Editing a minibinder against a SecDF P1 head subdomain protein

The binder covered a patch built around one helix of the target, a bacterial SecDF P1 head subdomain-containing protein. The helix presented tryptophan, isoleucine, glutamine and tyrosine side chains, bordered by strands and loops of mixed polar and nonpolar character. Nothing was measured in a lab: the structures were predicted, and each effect was judged from those predictions.

Target sequence: MRIWPGQFNLYFAPALALALLCGCQTDKNKSAVAALRVHIEVTVPTATSQTVSILRSTPMLATILTEAILTEADIAGARIINAPGGFALQIQFNENAAWILEQYSAANPGKHFAIFGQWGEKLKDGRWLSAPLITRRIADGVLTFTPDASRDEMDNLVLGLNNVAQKIRKGQLKTFR

Starting minibinder, 63 residues: RRYIDFKEIFGDDANEYMREFLRLYREFRRNGGSLEELIRFARRRLSPRKFRLFLRQLEEVLR

Predicted starting complex, target first:
């Protein structure tokens, strides 16, 4: 069946979309975003705390401050590293955030952080990833943990976190409060 | 290497007060914000003895 002359743009649109898809894979990687929130466990529930369930297979309850102590805006970089039994996430915080991480880790031995991540298109996917135990003061701004997620999910998270960090360094995003 | 001993200074409320203080600290560092706001935050919440301890530790951190 012949295409109407007024629908000539419809045939160009599929070809243009195909060319864009072939040329846009790198652009999709550069446009990926992600979020991360770090919360601190508290001993006694308050009006500013909430209880959450972490780890889907072996849930633990943690009572945490509702507001995050650190976010993705505080991250200088992220990567996946090899670890016994699979992989871990390694998060490097920037200088000011590293000092904040030091204060909370020094003040809260024996408690847990609680880490929430968001990834995927428009941040539609999200989950509590880990509740690492605070065993020592962290002075180097590095938080390492085994996430409750697949490798593919964390590849997307790390890509998005690094994109956000780069955009903040370039002044293309405002830092969050 | 230096840090503020928030547990000693603020006691059992340390995490909640630390969060608000560190928000003000970020504004101070990022934007050249007011050191006075940091000091006023602590003055409103601490006894005179704890406030003097806070100021000493803050001075060491900022040096």
């Amino acid at each position: 069946m012949r295409i109407w002359p007024g629908q000539f743009n419809l045939y160009f649109a599929p070809a243009l979309a195909l060319a864009l898809l072939c040329g846009c894979q790198t652009d999709k990687n550069k446009s990926a975003v992600a979020a991360l929130r770090v919360h601190i466990e508290v001993t006694v529930p308050t009006a500013t705390s909430q209880t959450v369930s972490i780890l889907r297979s072996t849930p633990m309850l943690a009572t945490i401050l509702t507001e995050a102590i650190l976010t993705e805006a505080d991250i200088a970089g992220a990567r996946i590293i090899n670890a016994p039994g699979g992989f871990a996430l390694q998060i490097q915080f920037n200088e000011n955030a590293a000092w904040i991480l030091e204060q909370y880790s020094a003040a809260n031995p024996g408690k847990h952080f609680a880490i929430f991540g968001q990834w995927g298109e428009k941040l539609k996917d999200g989950r509590w990833l880990s509740a690492p135990l605070i065993t020592r003061r962290i002075a180097d701004g590095v938080l390492t943990f085994t996430p409750d997620a697949s490798r593919d999910e964390m590849d997307n998270l790390v890509l998005g976190l690094n994109n956000v960090a780069q955009k903040i360094r370039k002044g293309q995003l405002k830092t969050f409060r | 290497r230096r840090y503020i001993d928030f547990k000693e200074i603020f006691g059992d409320d340390a995490n909640e007060y630390m969060r608000e203080f560190l928000r003000l600290y970020r504004e101070f560092r990022r934007n050249g914000g007011s050191l006075e706001e940091l000091i006023r935050f602590a003055r409103r919440r601490l006894s005179p003895r704890k406030f003097r301890l806070f100021l000493r530790q803050l001075e060491e951190v900022l040096r």

At the start, the binder's second helix lay across target Trp99, Ile100, Gln103 and Tyr104, while its opening loop made backbone hydrogen bonds to Trp99 and Gln103. Every edit was to the binder, and each variant was compared with the baseline, the best design up to that point.

With Tyr3Leu and Phe6Val, the binder was predicted to grip the target worse. Tyr3, in the opening loop, had rested on target Ala106 and Arg137, and Phe6, in the first helix, on target Gln103. The variant could not be placed reliably, so the loss of aromatic surface was only a possible cause.

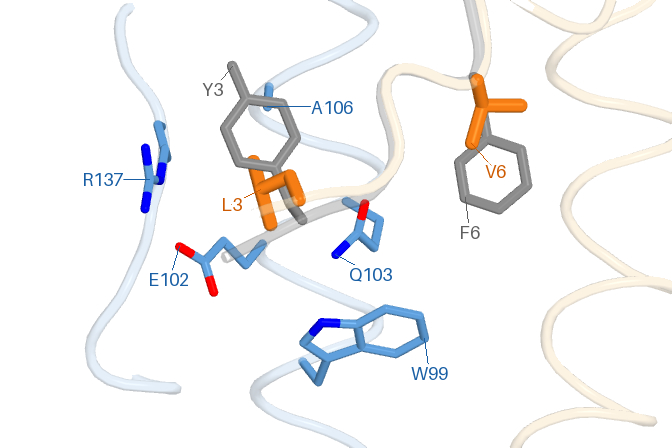
Tyr3Leu and Phe6Val near target Gln103, Ala106 and Arg137, with old side chains gray, new ones orange and target residues blue. Throughout, dashed lines are the polar contacts of just the one model drawn; the text follows the consensus of the predictions, so the two can differ.

Variant Ile4Asn, Met18Gln and Leu22Met showed a loss in computed affinity. The original residues, one in the loop and two in the second helix, had together covered target Trp99, Ile100, Gln103 and Tyr104. No dependable binding position emerged, though putting two polar amides on this largely nonpolar surface was a plausible cost.

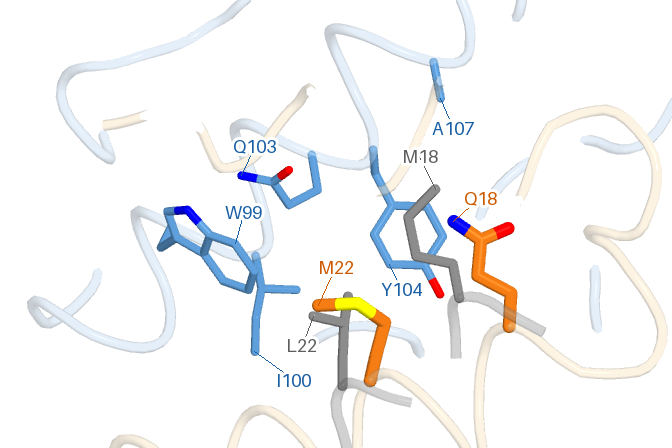
Met18Gln and Leu22Met, laid onto the earlier pose, beside target Trp99, Ile100, Gln103 and Tyr104.

Given Tyr3Leu, Arg19His and Arg29Lys, affinity was expected to increase greatly. Leu3 lay against target Glu102, Gln103 and Arg137, leaving Ala106. In the second helix, Arg19 had formed a salt bridge with target Glu67, whereas His19 met target Leu65 and Tyr104 and hydrogen-bonded to the latter. Lys29 kept the contact with target Asn96. The compact histidine ring may have suited its nonpolar neighbours, but no edit could be credited alone. All three entered the baseline.

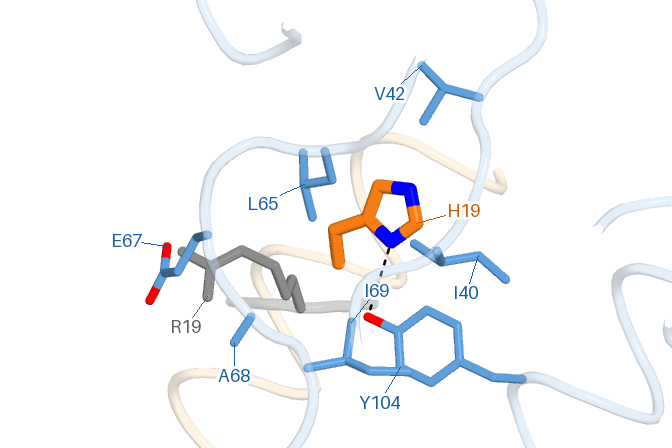
Arg19His among target Leu65, Glu67, Ile69 and Tyr104.

The Arg1Ala and Arg30Tyr variant was modelled as binding worse. At the binder's tip, Arg1 had touched target Trp99 and paired with Glu102, while Arg30, in the second helix, had paired with target Asp74. Ala1 made no lasting contact, Tyr30 rested on target Asn96, and the binder shifted. Losing two salt bridges may have loosened it.

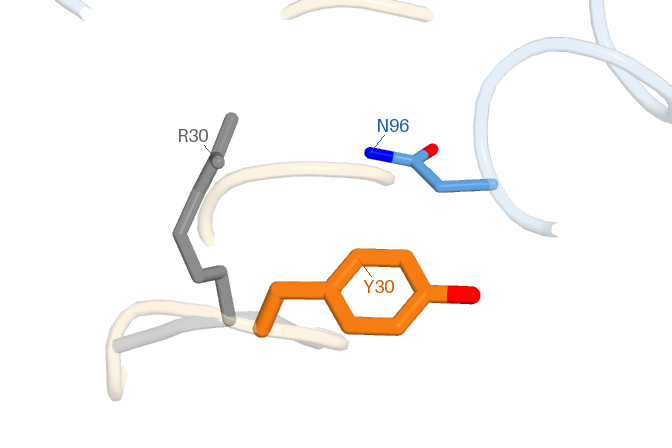
Arg30Tyr near target Asn96, with the old binder laid onto the new pose.

With Arg2Lys, Asn15Gly and Leu22Val, the predicted grip weakened. Lys2 kept the backbone bond to target Trp99, and Gly15 gave up only glancing contacts. Val22 still reached target Ile100 and Tyr104 but no longer Trp99. Either the shorter side chain or glycine's tendency to destabilize a helix could have contributed.

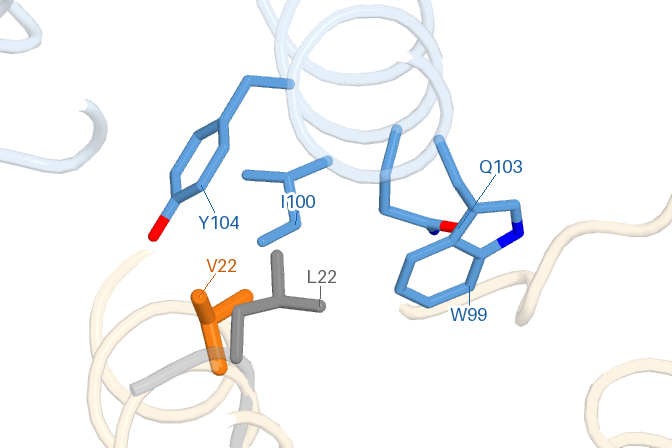
Leu22Val facing target Trp99, Ile100 and Tyr104.

Variant Leu22Phe brought a gain in predicted affinity. Leucine had touched target Trp99, Ile100 and Tyr104, and phenylalanine kept these and added Gln103. The broader ring probably filled the space between the target's aromatic side chains more fully, although contacts also changed elsewhere. Phe22 was carried forward.

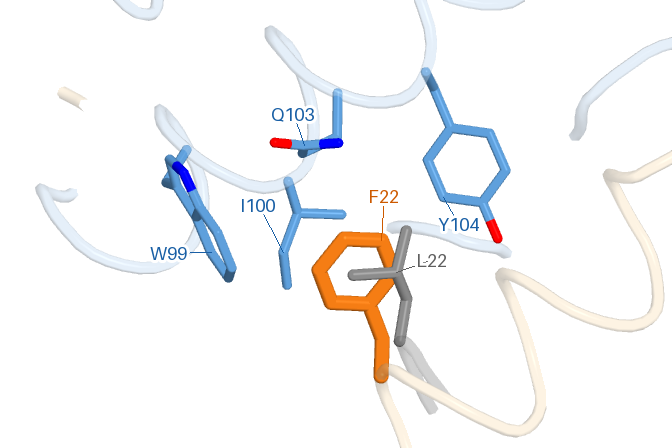
Leu22Phe facing target Trp99, Ile100, Gln103 and Tyr104.

After Glu16Tyr, affinity was expected to stay put. Glu16, in the second helix, had hydrogen-bonded to target Thr48 and touched Leu65. Tyrosine spread over target Val42, Thr46 and Leu65, bonding to Thr46 and the Val44 backbone. The wider contact at this edge gave no evident benefit, and Glu16 stayed.

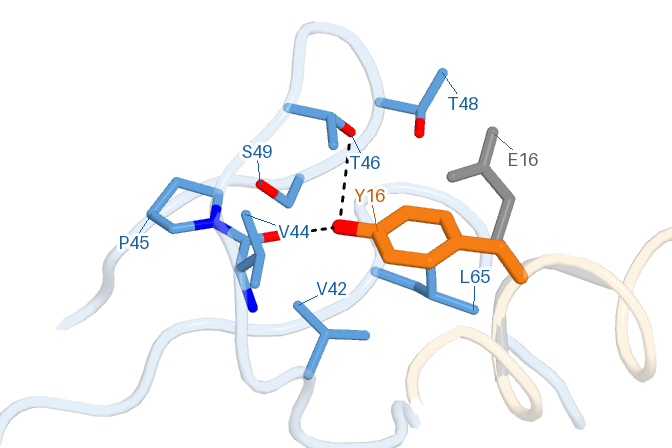
Glu16Tyr beside target Val42, Val44, Thr46, Thr48 and Leu65.

The Arg26Ala variant was predicted to bind about as well. This second-helix position lost its salt bridge with target Asp74 and touched target Arg177 instead. The charge pair apparently added little, as often happens when water competes for both partners. The baseline kept Arg26.

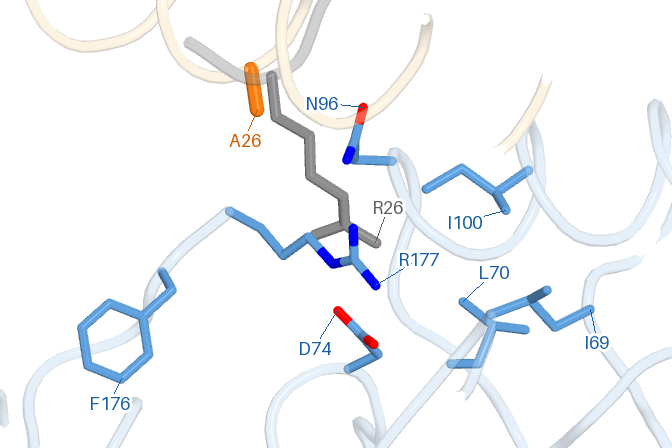
Arg26Ala near target Asp74 and Arg177.

With Asn15Thr, the modelled grip was about the same. Early in the second helix, Asn15 had touched target Ile40 and Tyr104 and bonded to Asn108 and the Glu41 backbone. Threonine touched target Ile40 and Val42 and bonded to Asn108 and Lys111. This seemed an even trade and was not adopted.

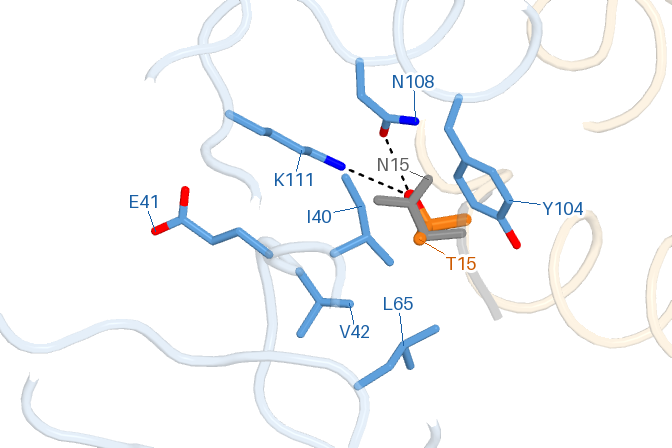
Asn15Thr among target Ile40, Val42, Asn108 and Lys111.

Variant Phe22Ser showed a large loss in computed affinity. Serine reached only target Ile100, giving up Trp99, Gln103 and Tyr104. As a lone edit, it gave good grounds to infer that this position needed nonpolar bulk.

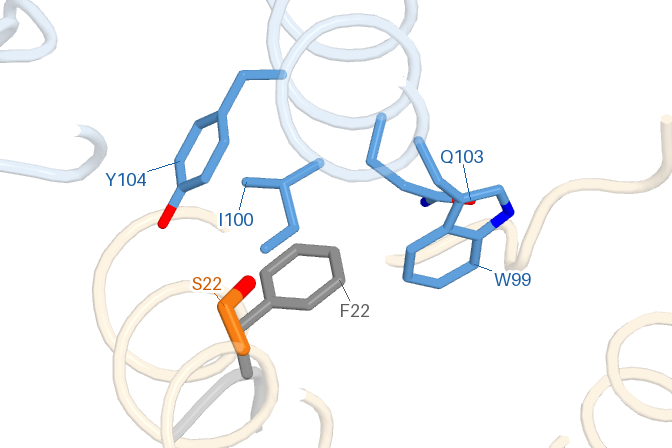
Phe22Ser opposite target Trp99, Ile100, Gln103 and Tyr104.

Given Asn15Ala and Tyr25Phe, affinity was expected to increase. Ala15 kept the contact with target Ile40 but shed asparagine's hydrogen bonds. Further along the helix, Phe25 lay on target Trp99 as tyrosine had, and binder Lys7 newly met target Ala107. Alanine may have steadied the helix, or the less polar ring may have suited the tryptophan, but the two effects were not separated. Both edits joined the baseline.

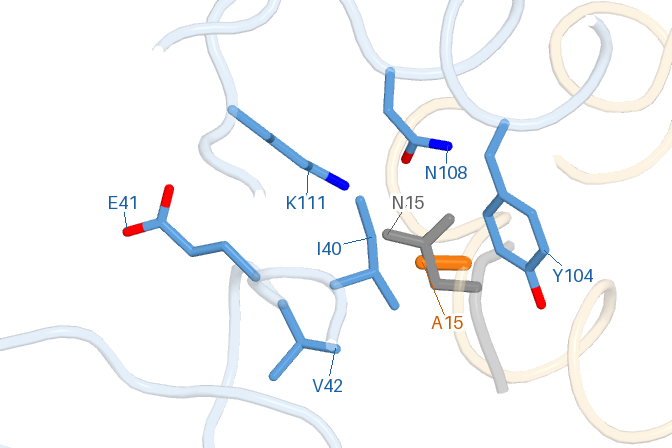
Asn15Ala near target Ile40, Glu41, Tyr104 and Asn108.

The Phe22Gln and Arg30Gln variant was predicted to bind far worse. Gln22 touched target Ile100 and hydrogen-bonded to Tyr104 and the Ile69 backbone, but lost Trp99 and Gln103. Gln30 lost the bond to the backbone of target Arg177. Both edits may have mattered, and the earlier serine result suggested that losing the ring was costly.

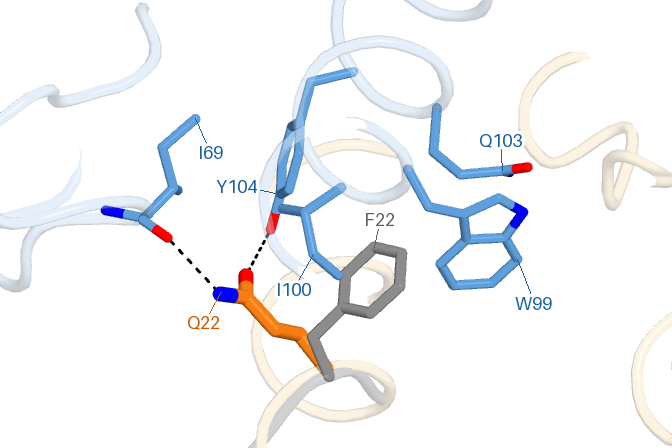
Phe22Gln among target Ile69, Trp99, Ile100 and Tyr104.

With Arg2Met, Ile4Asn and Ala15Trp, the computed grip was much weaker. The opening loop lost its backbone bonds to target Trp99 and Gln103, while Trp15 extended beyond target Ile40 to Tyr104 and Asn108. The binder moved on the target, perhaps pushed by the bulky ring or released by the altered loop.

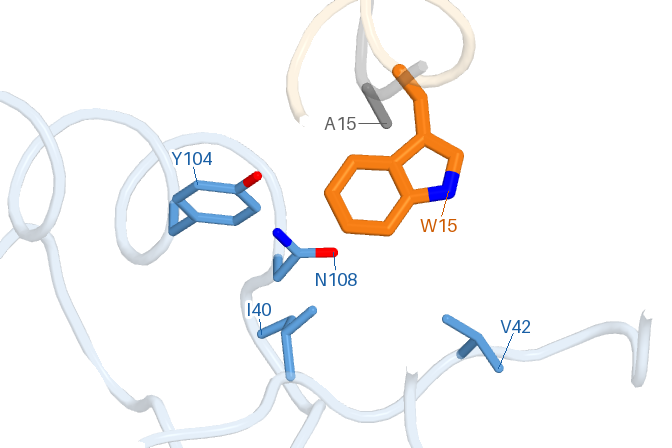
Ala15Trp near target Ile40, Tyr104 and Asn108, with the old binder laid onto the new pose.

Variant Arg2Lys gave essentially no change in predicted affinity. Both residues bonded to target Trp99 through the backbone, which probably made this conservative swap unimportant. Arg2 was retained.

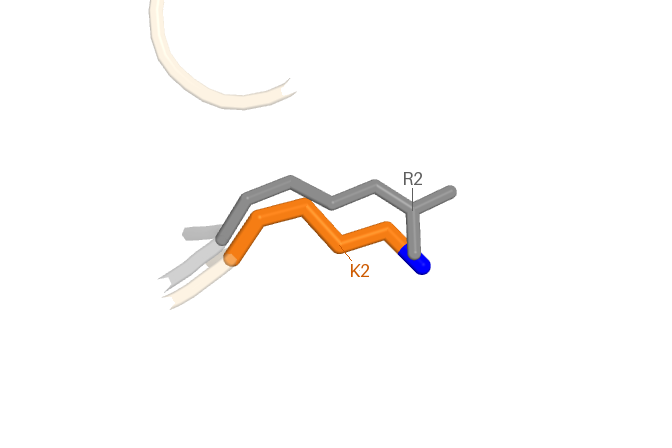
Arg2Lys, with no target residue close enough to be drawn.

After Gln57Ser, affinity was expected to decrease. Neither residue, in the binder's fourth helix, made lasting contact with the target, so the contacts did not explain the result.

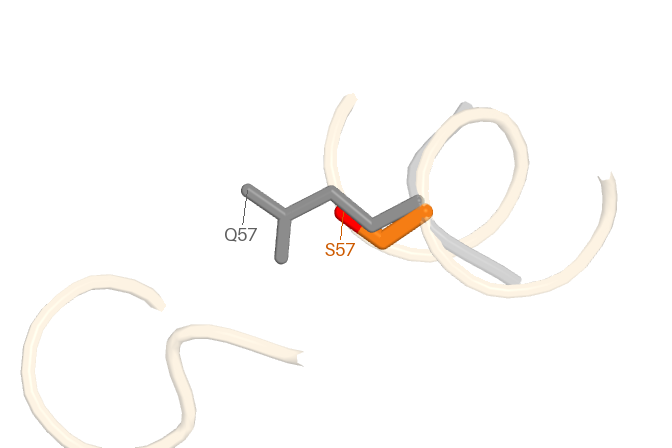
Gln57Ser, with no target residue near enough to show.

The Leu3Ile, Ile4Leu and Arg30Ala variant was modelled as binding worse. The loop kept its contacts with target Glu102 and Gln103, and Leu4 added target Trp99. However, Ala30 lost the bond to target Arg177, and binder Lys7 left target Ala107. Those losses, or the reshaped loop side chains, could have been responsible.

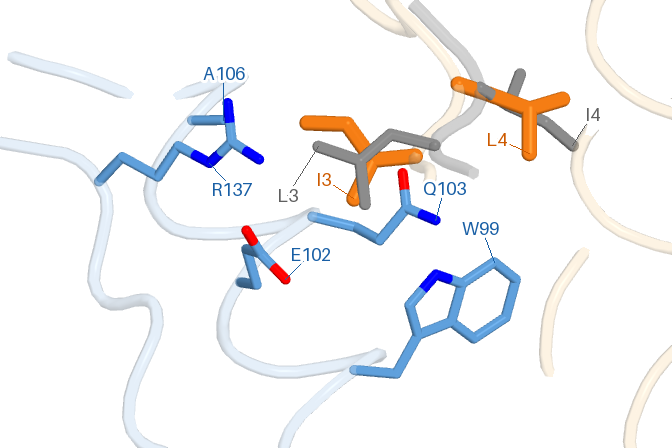
Leu3Ile and Ile4Leu beside target Trp99, Glu102 and Gln103.

With Arg2Lys, Leu3Met and Val61Ala, the binder was predicted to grip about the same. Lys2 preserved the backbone bond, and Met3 added target Arg137 to Glu102 and Gln103. In the fourth helix, Ala61 still touched target Trp99. The replacements seemed to do much the same work as the originals, and none was kept.

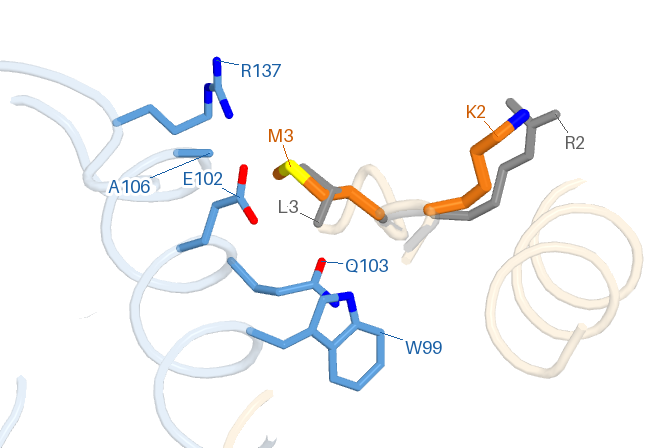
Leu3Met and Arg2Lys near target Trp99, Glu102, Gln103 and Arg137.

Variant Arg1Phe, Leu3Met and Val61Ala showed a loss in predicted affinity. Phe1 and Ala61 remained on target Trp99, and Met3 on target Glu102 and Gln103, while binder Lys7 lost target Ala107. Since Arg2Lys had been neutral both alone and with the other two edits, the comparison pointed to Arg1Phe. A positive charge near target Glu102 may have been useful.

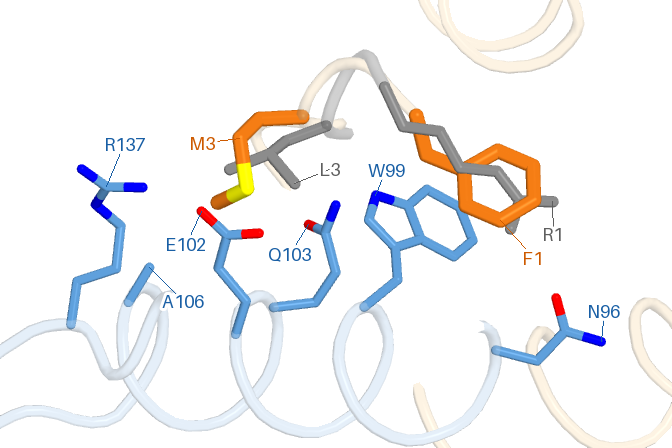
Leu3Met and Arg1Phe near target Trp99, Glu102 and Gln103.

The best design overall carried Tyr3Leu, Asn15Ala, Arg19His, Leu22Phe, Tyr25Phe and Arg29Lys. It was predicted to bind far better than the start, with a confidently modelled interface.

Final sequence: RRLIDFKEIFGDDAAEYMHEFFRLFREFKRNGGSLEELIRFARRRLSPRKFRLFLRQLEEVLR

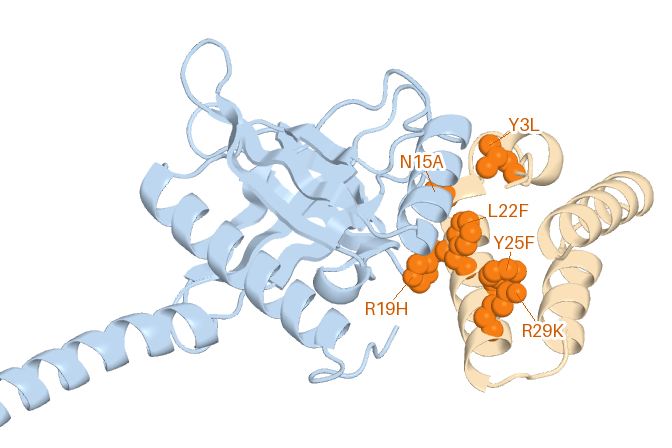
The whole final complex, with the target pale blue, the binder pale orange and side chains that differ from the start as orange spheres.

The predictions favored a largely nonpolar helix face over target Trp99, Ile100, Gln103 and Tyr104. The clearest preference was for phenylalanine at binder position 22, flanked by Met18 and Phe25. Leucine at 3, a small alanine at 15, histidine at 19 and phenylalanine at 25 all came in improved combinations, without individual proof. The favored binder also kept its loop backbone bonded to target Trp99 and Gln103, and kept arginines at 1 and 30, whose replacement always accompanied a predicted loss, though never as a lone edit.

Above all, the predictions argued against a small or polar residue at binder position 22. They also disfavored serine at 57 and, less certainly, asparagine at 4 and glycine or tryptophan at 15. Extra contacts at position 16 and the salt bridge at 26 made little computed difference, so covering the target's aromatic patch appeared to matter more than adding bonds around it.